Engineer: The target is a BLUF domain-containing protein from a Rhodobiaceae bacterium.

Target sequence: MTRQERIVYQSHTTLLPDAEVIGSAIDDIVESARRNNERHGLTGALVFSDGMFMQVLEGPAPAVDMAMARIQEDKRHKDIRILRRETIDSRMFPDKPLAFVSAATIREAVMGSGKGFSMDICRLPPDIFAPLLRSLVVPAAMSASSAIKRSA

Starting minibinder: SSAQARVAERFSKGGIERITRQLMKKYASRPVEKDKDDAAVDFIVLQGQDAVAEALSEMENKGVTEEEATRSLLDFITKLVKFALKHLLQ

In silico complex, binder last:
């Protein structure tokens, strides 16, 4: 059985700050990454905020290495920093080749809607970032205990 | 101004850290894990410093009172603490 790993990395976009250009590029990045991840047994989640990408990626160690090599060569970002890399015995994002989570969704989950001080999402520690994304994209009802309660 | 100076002093880097650690102790429901707690504190302190700069600007330019700024800053730090505790150690 191949060692399973999870990596958290961040990077800076190289794209010009034009909302349509960035939105189209994100769509292309997400779709391409989803296809590659599905092909190689990888799962994860991606955020784009304030000109930065931040991603959780998990799967077999060789597949993670190959994906990171491809990510390092992608010209749509630069200054890739690995914030965490660890061996895992279970996935945080089962059956999600890539979940894209908007910055607005994250800010609302943490701060609520309305006016107030801004939070810098890409400064979140990995130990908070990854579980936060899991909570937003993976239903809690998958536990046996929760499934029983929800049937009532 | 005196009001701005009081806010800046109360919410200095050290002040934000003390407030953050007090709130983490108050709301924690699980044993402390030093490395993760310290990382959360560091994050919250950085966010708090940015928020203080914004609050001081609002006091100078928008007539926000010391009481309003203090309440907003404490509310922000409290939300971040509760959020961090919810997701740490999960």
């Amino acid at each position: 059985m191949t060692r399973q790993e999870r990596i958290v990395y961040q990077s800076h976009t190289t794209l010009l700050p034009d909302a349509e250009v960035i939105g189209s590029a994100i769509d292309d990045i997400v779709e391409s990454a989803r296809r590659n991840n599905e092909r190689h047994g990888l799962t994860g989640a991606l955020v784009f905020s304030d000109g930065m990408f931040m991603q959780v990626l998990e799967g077999p160690a060789p597949a993670v290495d190959m994906a990171m090599a491809r990510i390092q060569e992608d010209k749509r970002h630069k200054d890739i920093r690995i914030l965490r890399r660890e061996t895992i015995d279970s996935r945080m994002f089962p059956d999600k080749p890539l979940a894209f989570v908007s910055a607005a969704t994250i800010r609302e989950a943490v701060m609520g809607s309305g006016k107030g001080f801004s939070m810098d999402i890409c400064r979140l520690p990995p130990d908070i970032f990854a579980p936060l994304l899991r909570s937003l994209v993976v239903p809690a009802a998958m536990s046996a205990s929760s499934a029983i309660k929800r049937s009532a | 101004s005196s009001a701005q100076a009081r806010v800046a002093e109360r919410f200095s880097k050290g002040g934000i850290e003390r407030i953050t650690r007090q709130l983490m102790k108050k709301y924690a429901s699980r044993p402390v894990e030093k490395d993760k707690d310290d990382a959360a504190v560091d994050f919250i302190v950085l966010q708090g410093q940015d928020a203080v700069a914004e609050a001081l600007s609002e006091m100078e330019n928008k007539g926000v009172t010391e009481e309003e700024a203090t309440r907003s800053l404490l509310d922000f730090i409290t939300k971040l603490v509760k959020f961090a505790l919810k997701h740490l150690l999960q």

Analyst: All structures and outcomes here are predicted rather than measured, and real binding may differ.

Engineer: What does Asp35Glu do in the binder's helix 3?

Analyst: Asp35 has no lasting contact with the target, and predicted binding is essentially unchanged. Glutamate makes no contact either, despite its extra length, so Asp35 stays.

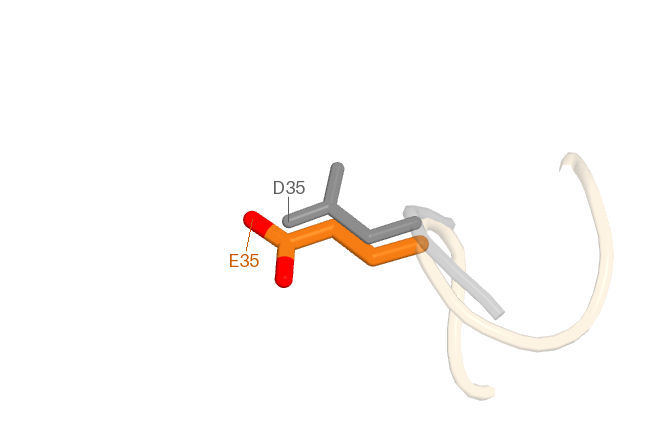
Asp35Glu, with the old side chain gray and the new one orange; target residues, blue in close-ups, are too distant to appear. The close-ups each come from a single predicted structure, whose polar contacts are dashed; the discussion ignores those that don't recur across predictions.

Engineer: And Lys36Tyr + Glu54Asp + Phe83Tyr?

Analyst: Lys36 touches target Asp127 and Glu54 touches target Phe117, while Phe83, in helix 4, meets target Val110, Leu124, Ile128 and Leu132. The mutant is predicted to bind far worse. Asp54 keeps its partner, but Tyr36 loses Asp127, and Tyr83 gives up Leu124 and Ile128 while hydrogen-bonding to target Ser135. A hydroxyl may suit this hydrophobic patch poorly, though its effect isn't isolated.

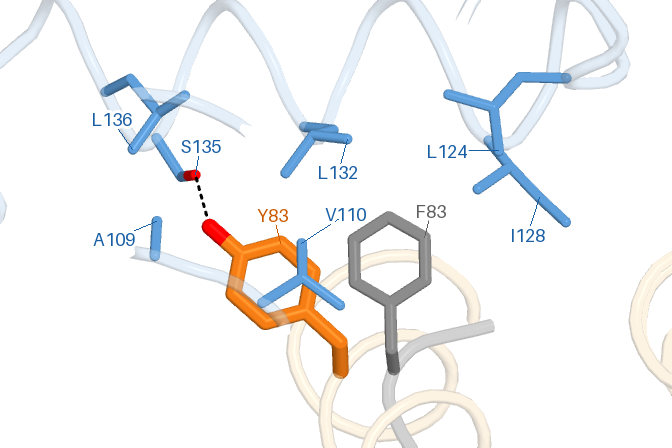
Phe83Tyr with target residues including Val110, Leu132 and Ser135.

Engineer: What about Ile16Leu + Asp37Leu + Val52Ser?

Analyst: Ile16 is in helix 2, the others are in helix 3, and none steadily touches the target. This mutant comes out far ahead in the prediction and becomes the best design so far. The new residues also lack steady target contacts, so the gain is unexplained; an effect on the binder's own fold is possible.

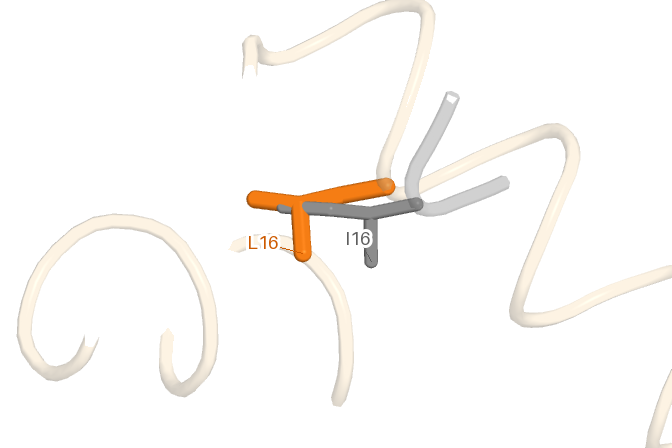
Ile16Leu, with no target residue near enough to show.

Engineer: Building on that, Lys36Glu + Ser72Met + Leu80Gln?

Analyst: The original residues touch target Asp127, Phe117 and Met119, respectively. The calculation strongly disfavors the mutant and finds no reliable binding arrangement. Glutamate might repel Asp127, and polar glutamine might be a poor partner for Met119.

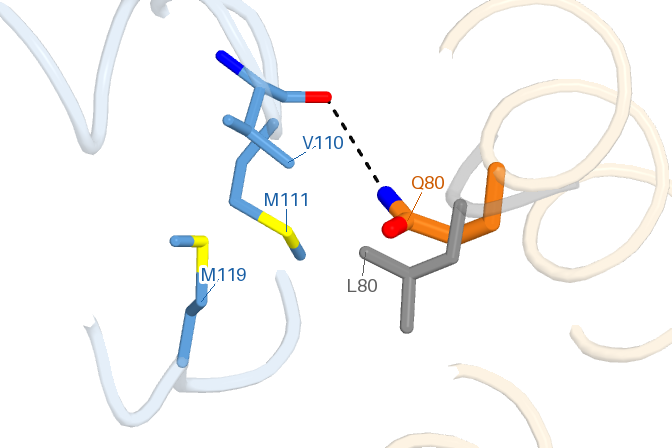
Leu80Gln with target Val110, Met111 and Met119.

Engineer: How does Lys79Trp fare?

Analyst: Lys79, in helix 4, lies against target Met111 and hydrogen-bonds to its backbone. Predicted binding is reduced. Tryptophan reaches target Val110, Gly112, Ser113 and Met119, but that apparently doesn't repay the lost hydrogen bond and packing at Met111.

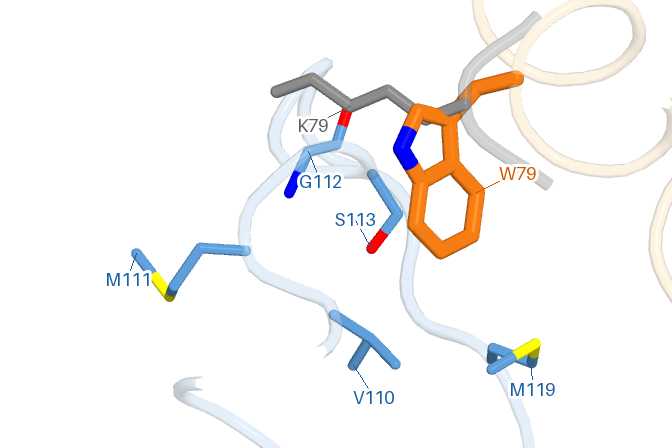
Lys79Trp with target Val110, Met111, Gly112, Ser113 and Met119.

Engineer: And Leu88Val, near the end of helix 4?

Analyst: Leu88 rests on target Asp127 and Ile128. The mutant is a much poorer predicted binder. Valine keeps only Ile128, probably because it is too short to span both; it is also less suited to a helix.

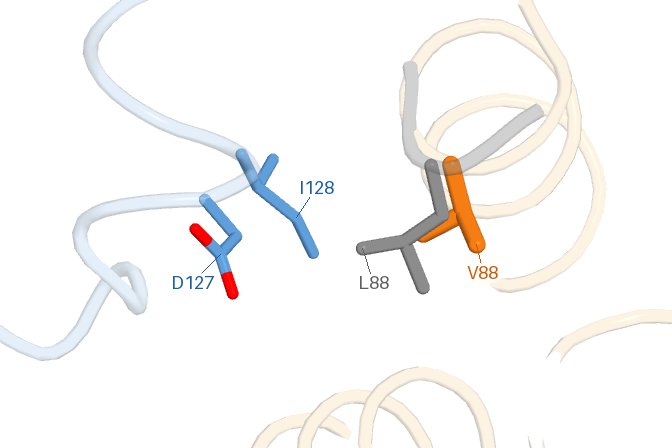
Leu88Val with target Asp127 and Ile128.

Engineer: What happens with Lys36Arg + Ala51Tyr + Glu54Leu?

Analyst: Lys36 meets target Asp127, while Ala51 and Glu54 border target Phe117. Predicted binding is greatly reduced. Arg36 gains a salt bridge to Asp127 and Tyr51 touches Phe117, but binder positions 54, 55, 72 and 73 all lose that ring. The bulky tyrosine may displace it from its seat between helices 3 and 4.

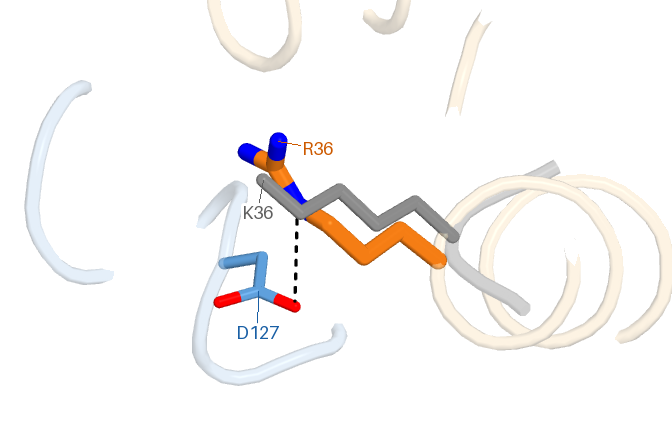
Lys36Arg with target Asp127.

Engineer: What about Glu58Gln in helix 3?

Analyst: Glu58 only grazes target Phe117. The prediction comes out about level, so the substitution isn't kept. Glutamine stays just as peripheral, suggesting that the charge matters little here.

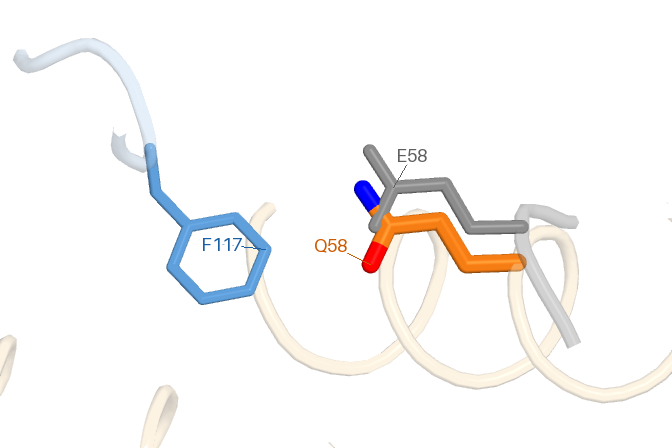
Glu58Gln with target Phe117.

Engineer: And Phe83Met?

Analyst: Phe83 covers the patch of target Val110, Leu124, Ile128 and Leu132. The mutant is predicted to bind better and becomes the best design so far. Met83 lets go of Leu132 but holds the rest, and binder Leu80 gains target Met111. A flexible hydrophobic chain may let the surfaces settle together better than a rigid ring does.

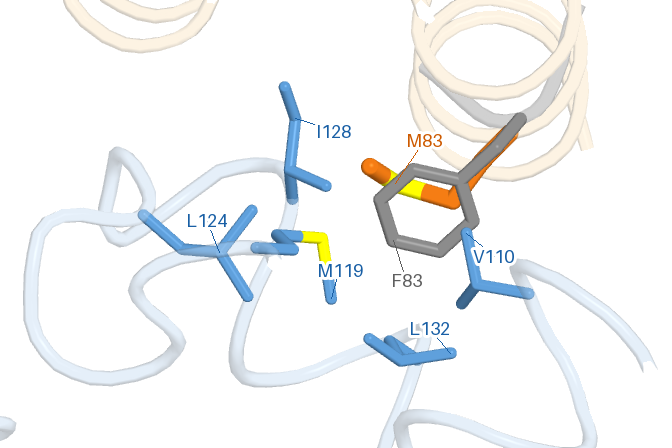
Phe83Met with target Val110, Met119, Leu124, Ile128 and Leu132.

Engineer: With Met83 in place, Phe43Asp + Lys79Val + Ala84Tyr?

Analyst: Phe43, in helix 3, lies across target Met119, Arg123, Leu124 and Pro125. Lys79 bonds to target Met111, and Ala84 brushes target Ile128. This mutant falls far behind in the prediction. The binder shifts, Asp43 retains only Pro125, Val79 loses the hydrogen bond, and Tyr84 presses on Leu124, Pro125 and Ile128. Trading a well-packed ring for a small charged group is plausibly costly, though any of the three could contribute.

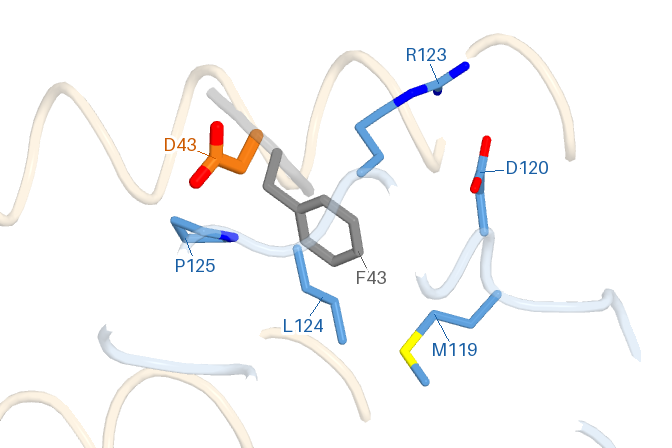
Phe43Asp with target Met119, Asp120, Arg123, Leu124 and Pro125.

Engineer: How about Ser72Tyr + Leu73Tyr + Met83Val, all in helix 4?

Analyst: Ser72 and Leu73 flank target Phe117, and Met83 touches target Val110, Leu124 and Ile128. The calculation disfavors this mutant. Tyr72 keeps Phe117, but Tyr73 scarcely meets it, and Val83 reaches only Val110. Valine is probably too short, and the tyrosines may fit poorly.

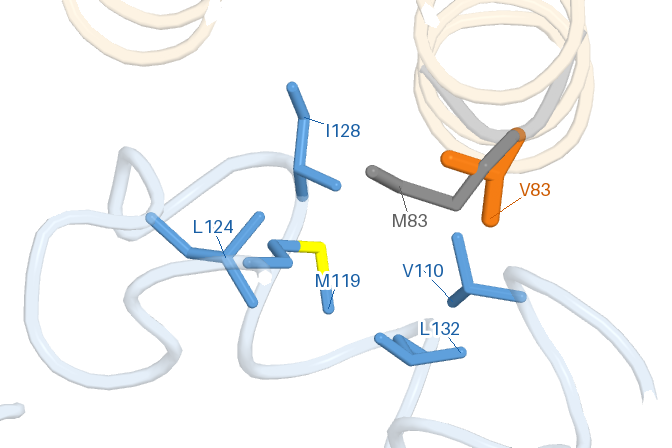
Met83Val with target Val110, Met119, Leu124, Ile128 and Leu132.

Engineer: What does Glu54Tyr do?

Analyst: Glu54 sits against target Phe117. Predicted binding is about the same, so glutamate stays. Tyrosine touches the same ring, apparently gaining nothing from being aromatic.

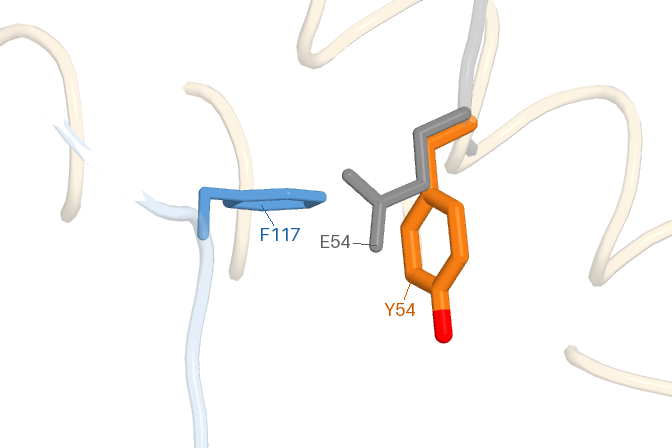
Glu54Tyr with target Phe117.

Engineer: And next door, Ala55Val?

Analyst: Ala55 also touches target Phe117. The calculation has no clear preference, and alanine is retained. Valine keeps the contact, while binder Phe76 loses target Ser118; a little extra bulk seems tolerated.

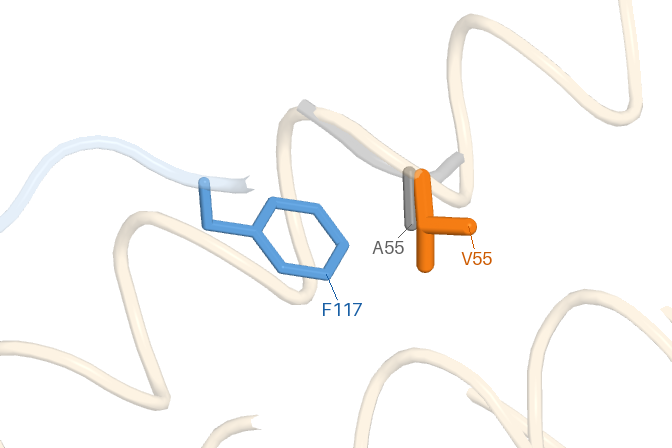
Ala55Val with target Phe117.

Engineer: What about Ala39Glu + Ser72Leu + Leu80Phe?

Analyst: Ala39, in helix 3, touches target Pro125, Ser72 meets target Phe117, and Leu80 meets target Met111 and Met119. The result is a poorer predicted binder. Those contacts survive and Phe80 adds target Val110, but Glu39 lies near target Asp127. Repulsion between the two negative charges may be part of the cost.

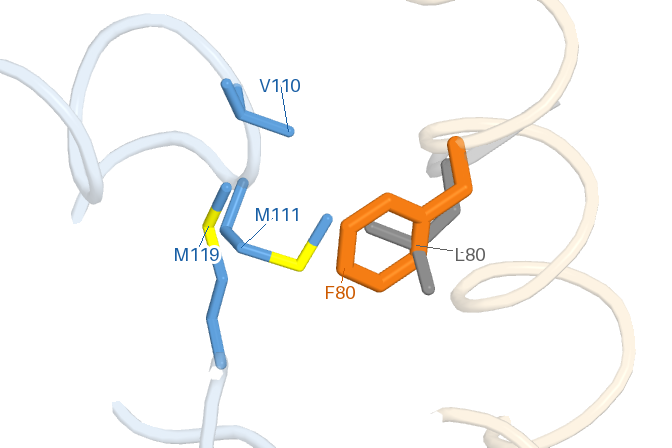
Leu80Phe with target Val110, Met111 and Met119.

Engineer: And Ala84Met alone?

Analyst: Ala84, in helix 4, makes only glancing contact with target Ile128. The mutant is predicted to bind worse. Met84 engages target Pro125 and Ile128, but binder Met83 loses target Leu124 and binder Leu88 loses target Asp127. The larger side chain seems to gain its contacts at its neighbors' expense.

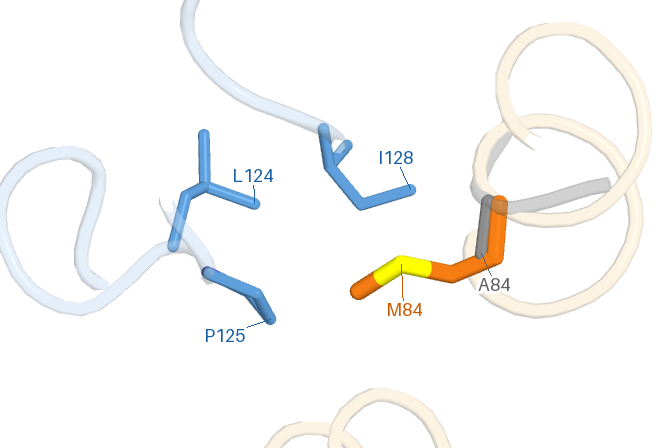
Ala84Met with target Leu124, Pro125 and Ile128.

Engineer: How does Phe43Met + Glu58Ala + His87Phe compare?

Analyst: Phe43 covers target Met119, Arg123, Leu124 and Pro125, and Glu58 skims target Phe117. His87, in helix 4, touches target Ile128, Pro131 and Leu132. Predicted binding is roughly unchanged, and nothing is carried forward. Met43 loses Met119, Ala58 makes no contact, and Phe87 trades Ile128 for target Ser135. Gains elsewhere may compensate: binder Met83 picks up Met119, and binder Asp50 forms a salt bridge with Arg123.

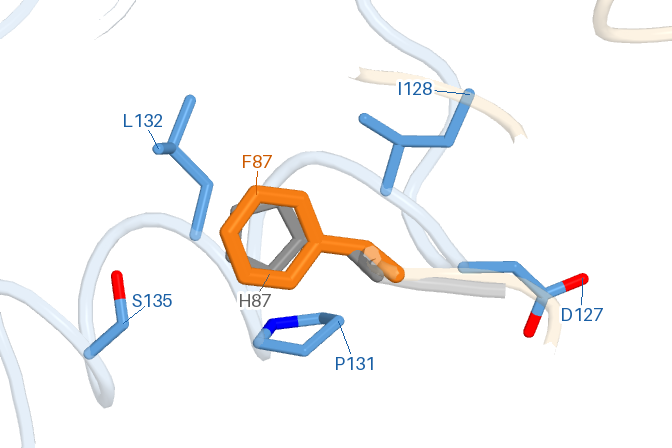
His87Phe with target residues including Ile128, Pro131, Leu132 and Ser135.

Engineer: What about restoring starting residues with Leu37Asp + Ser52Val + Met83Phe?

Analyst: Of these, only Met83 steadily touches the target, at Val110, Leu124 and Ile128. The mutant is strongly disfavored by the calculation. Phe83 regains target Leu132, and binder Leu80 loses target Met111. The drop seems larger than position 83 alone would explain, suggesting that Leu37, Ser52 or both help indirectly.

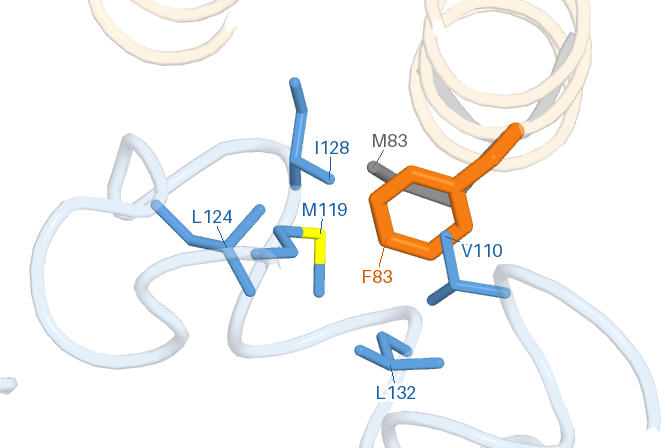
Met83Phe with target Val110, Met119, Leu124, Ile128 and Leu132.

Engineer: And Phe76Leu + Ala84Ile + Leu88Met in helix 4?

Analyst: Phe76 contacts target Met111, Phe117 and Ser118. Ala84 just reaches target Ile128, which Leu88 touches along with target Asp127. This mutant is predicted to bind much worse. Leu76 loses Ser118, and Ile84 and Met88 touch only Ile128. Binder Lys36, Ala39 and Glu54 lose their partners too, so altered packing on helix 4 may unsettle helix 3, though no single substitution can be blamed.

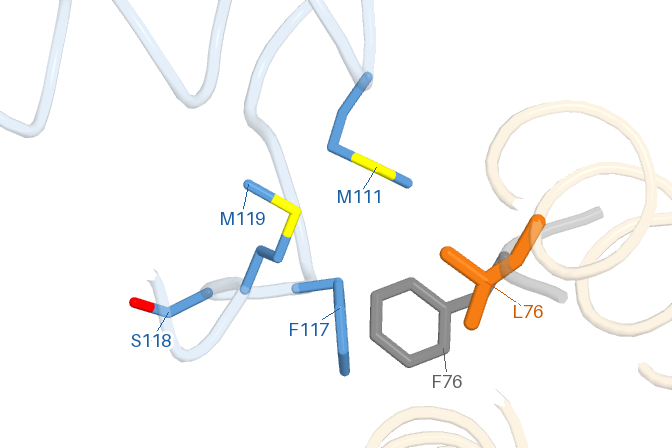
Phe76Leu with target Met111, Phe117, Ser118 and Met119.

Engineer: Which design is best overall?

Analyst: The one carrying Ile16Leu + Asp37Leu + Val52Ser + Phe83Met. It is predicted to bind far better than the start, with a confidently modelled interface.

Final sequence: SSAQARVAERFSKGGLERITRQLMKKYASRPVEKDKLDAAVDFIVLQGQDASAEALSEMENKGVTEEEATRSLLDFITKLVKMALKHLLQ

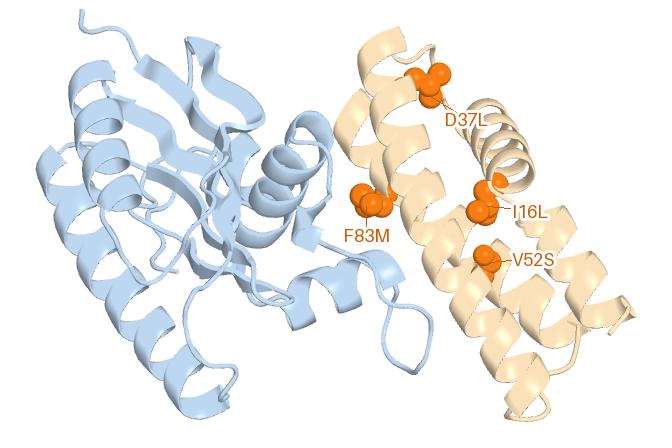
The final complex, with the target pale blue, the binder pale orange and side chains that differ from the start as orange spheres.

Engineer: So what does this target want from a binder?

Analyst: The predictions favor a largely hydrophobic face on helices 3 and 4. Binder Ala51, Glu54, Ala55, Ser72, Leu73 and Phe76 surround target Phe117, with some latitude at 54 and 55. Large nonpolar side chains at binder positions 43 and 80 cover the region around target Met119, and Gln47 and Lys79 hydrogen-bond to the backbone of target Asp120 and Met111, respectively.

Against target Val110, Leu124 and Ile128, the calculation prefers flexible methionine at binder position 83, with small alanine beside it at 84 and leucine at 88 reaching target Asp127 and Ile128. Away from the interface, it favors keeping binder Leu16, Leu37 and Ser52 together.

The predictions argue against tryptophan at 79, bulk at 84 and shortening 88. Less certainly, since these came in combinations, they discourage acidic residues at 36 and 39, bulk at 51, polar groups at 43, 80 and 83, and valine at 83. New contacts often bring no predicted gain when they displace existing ones.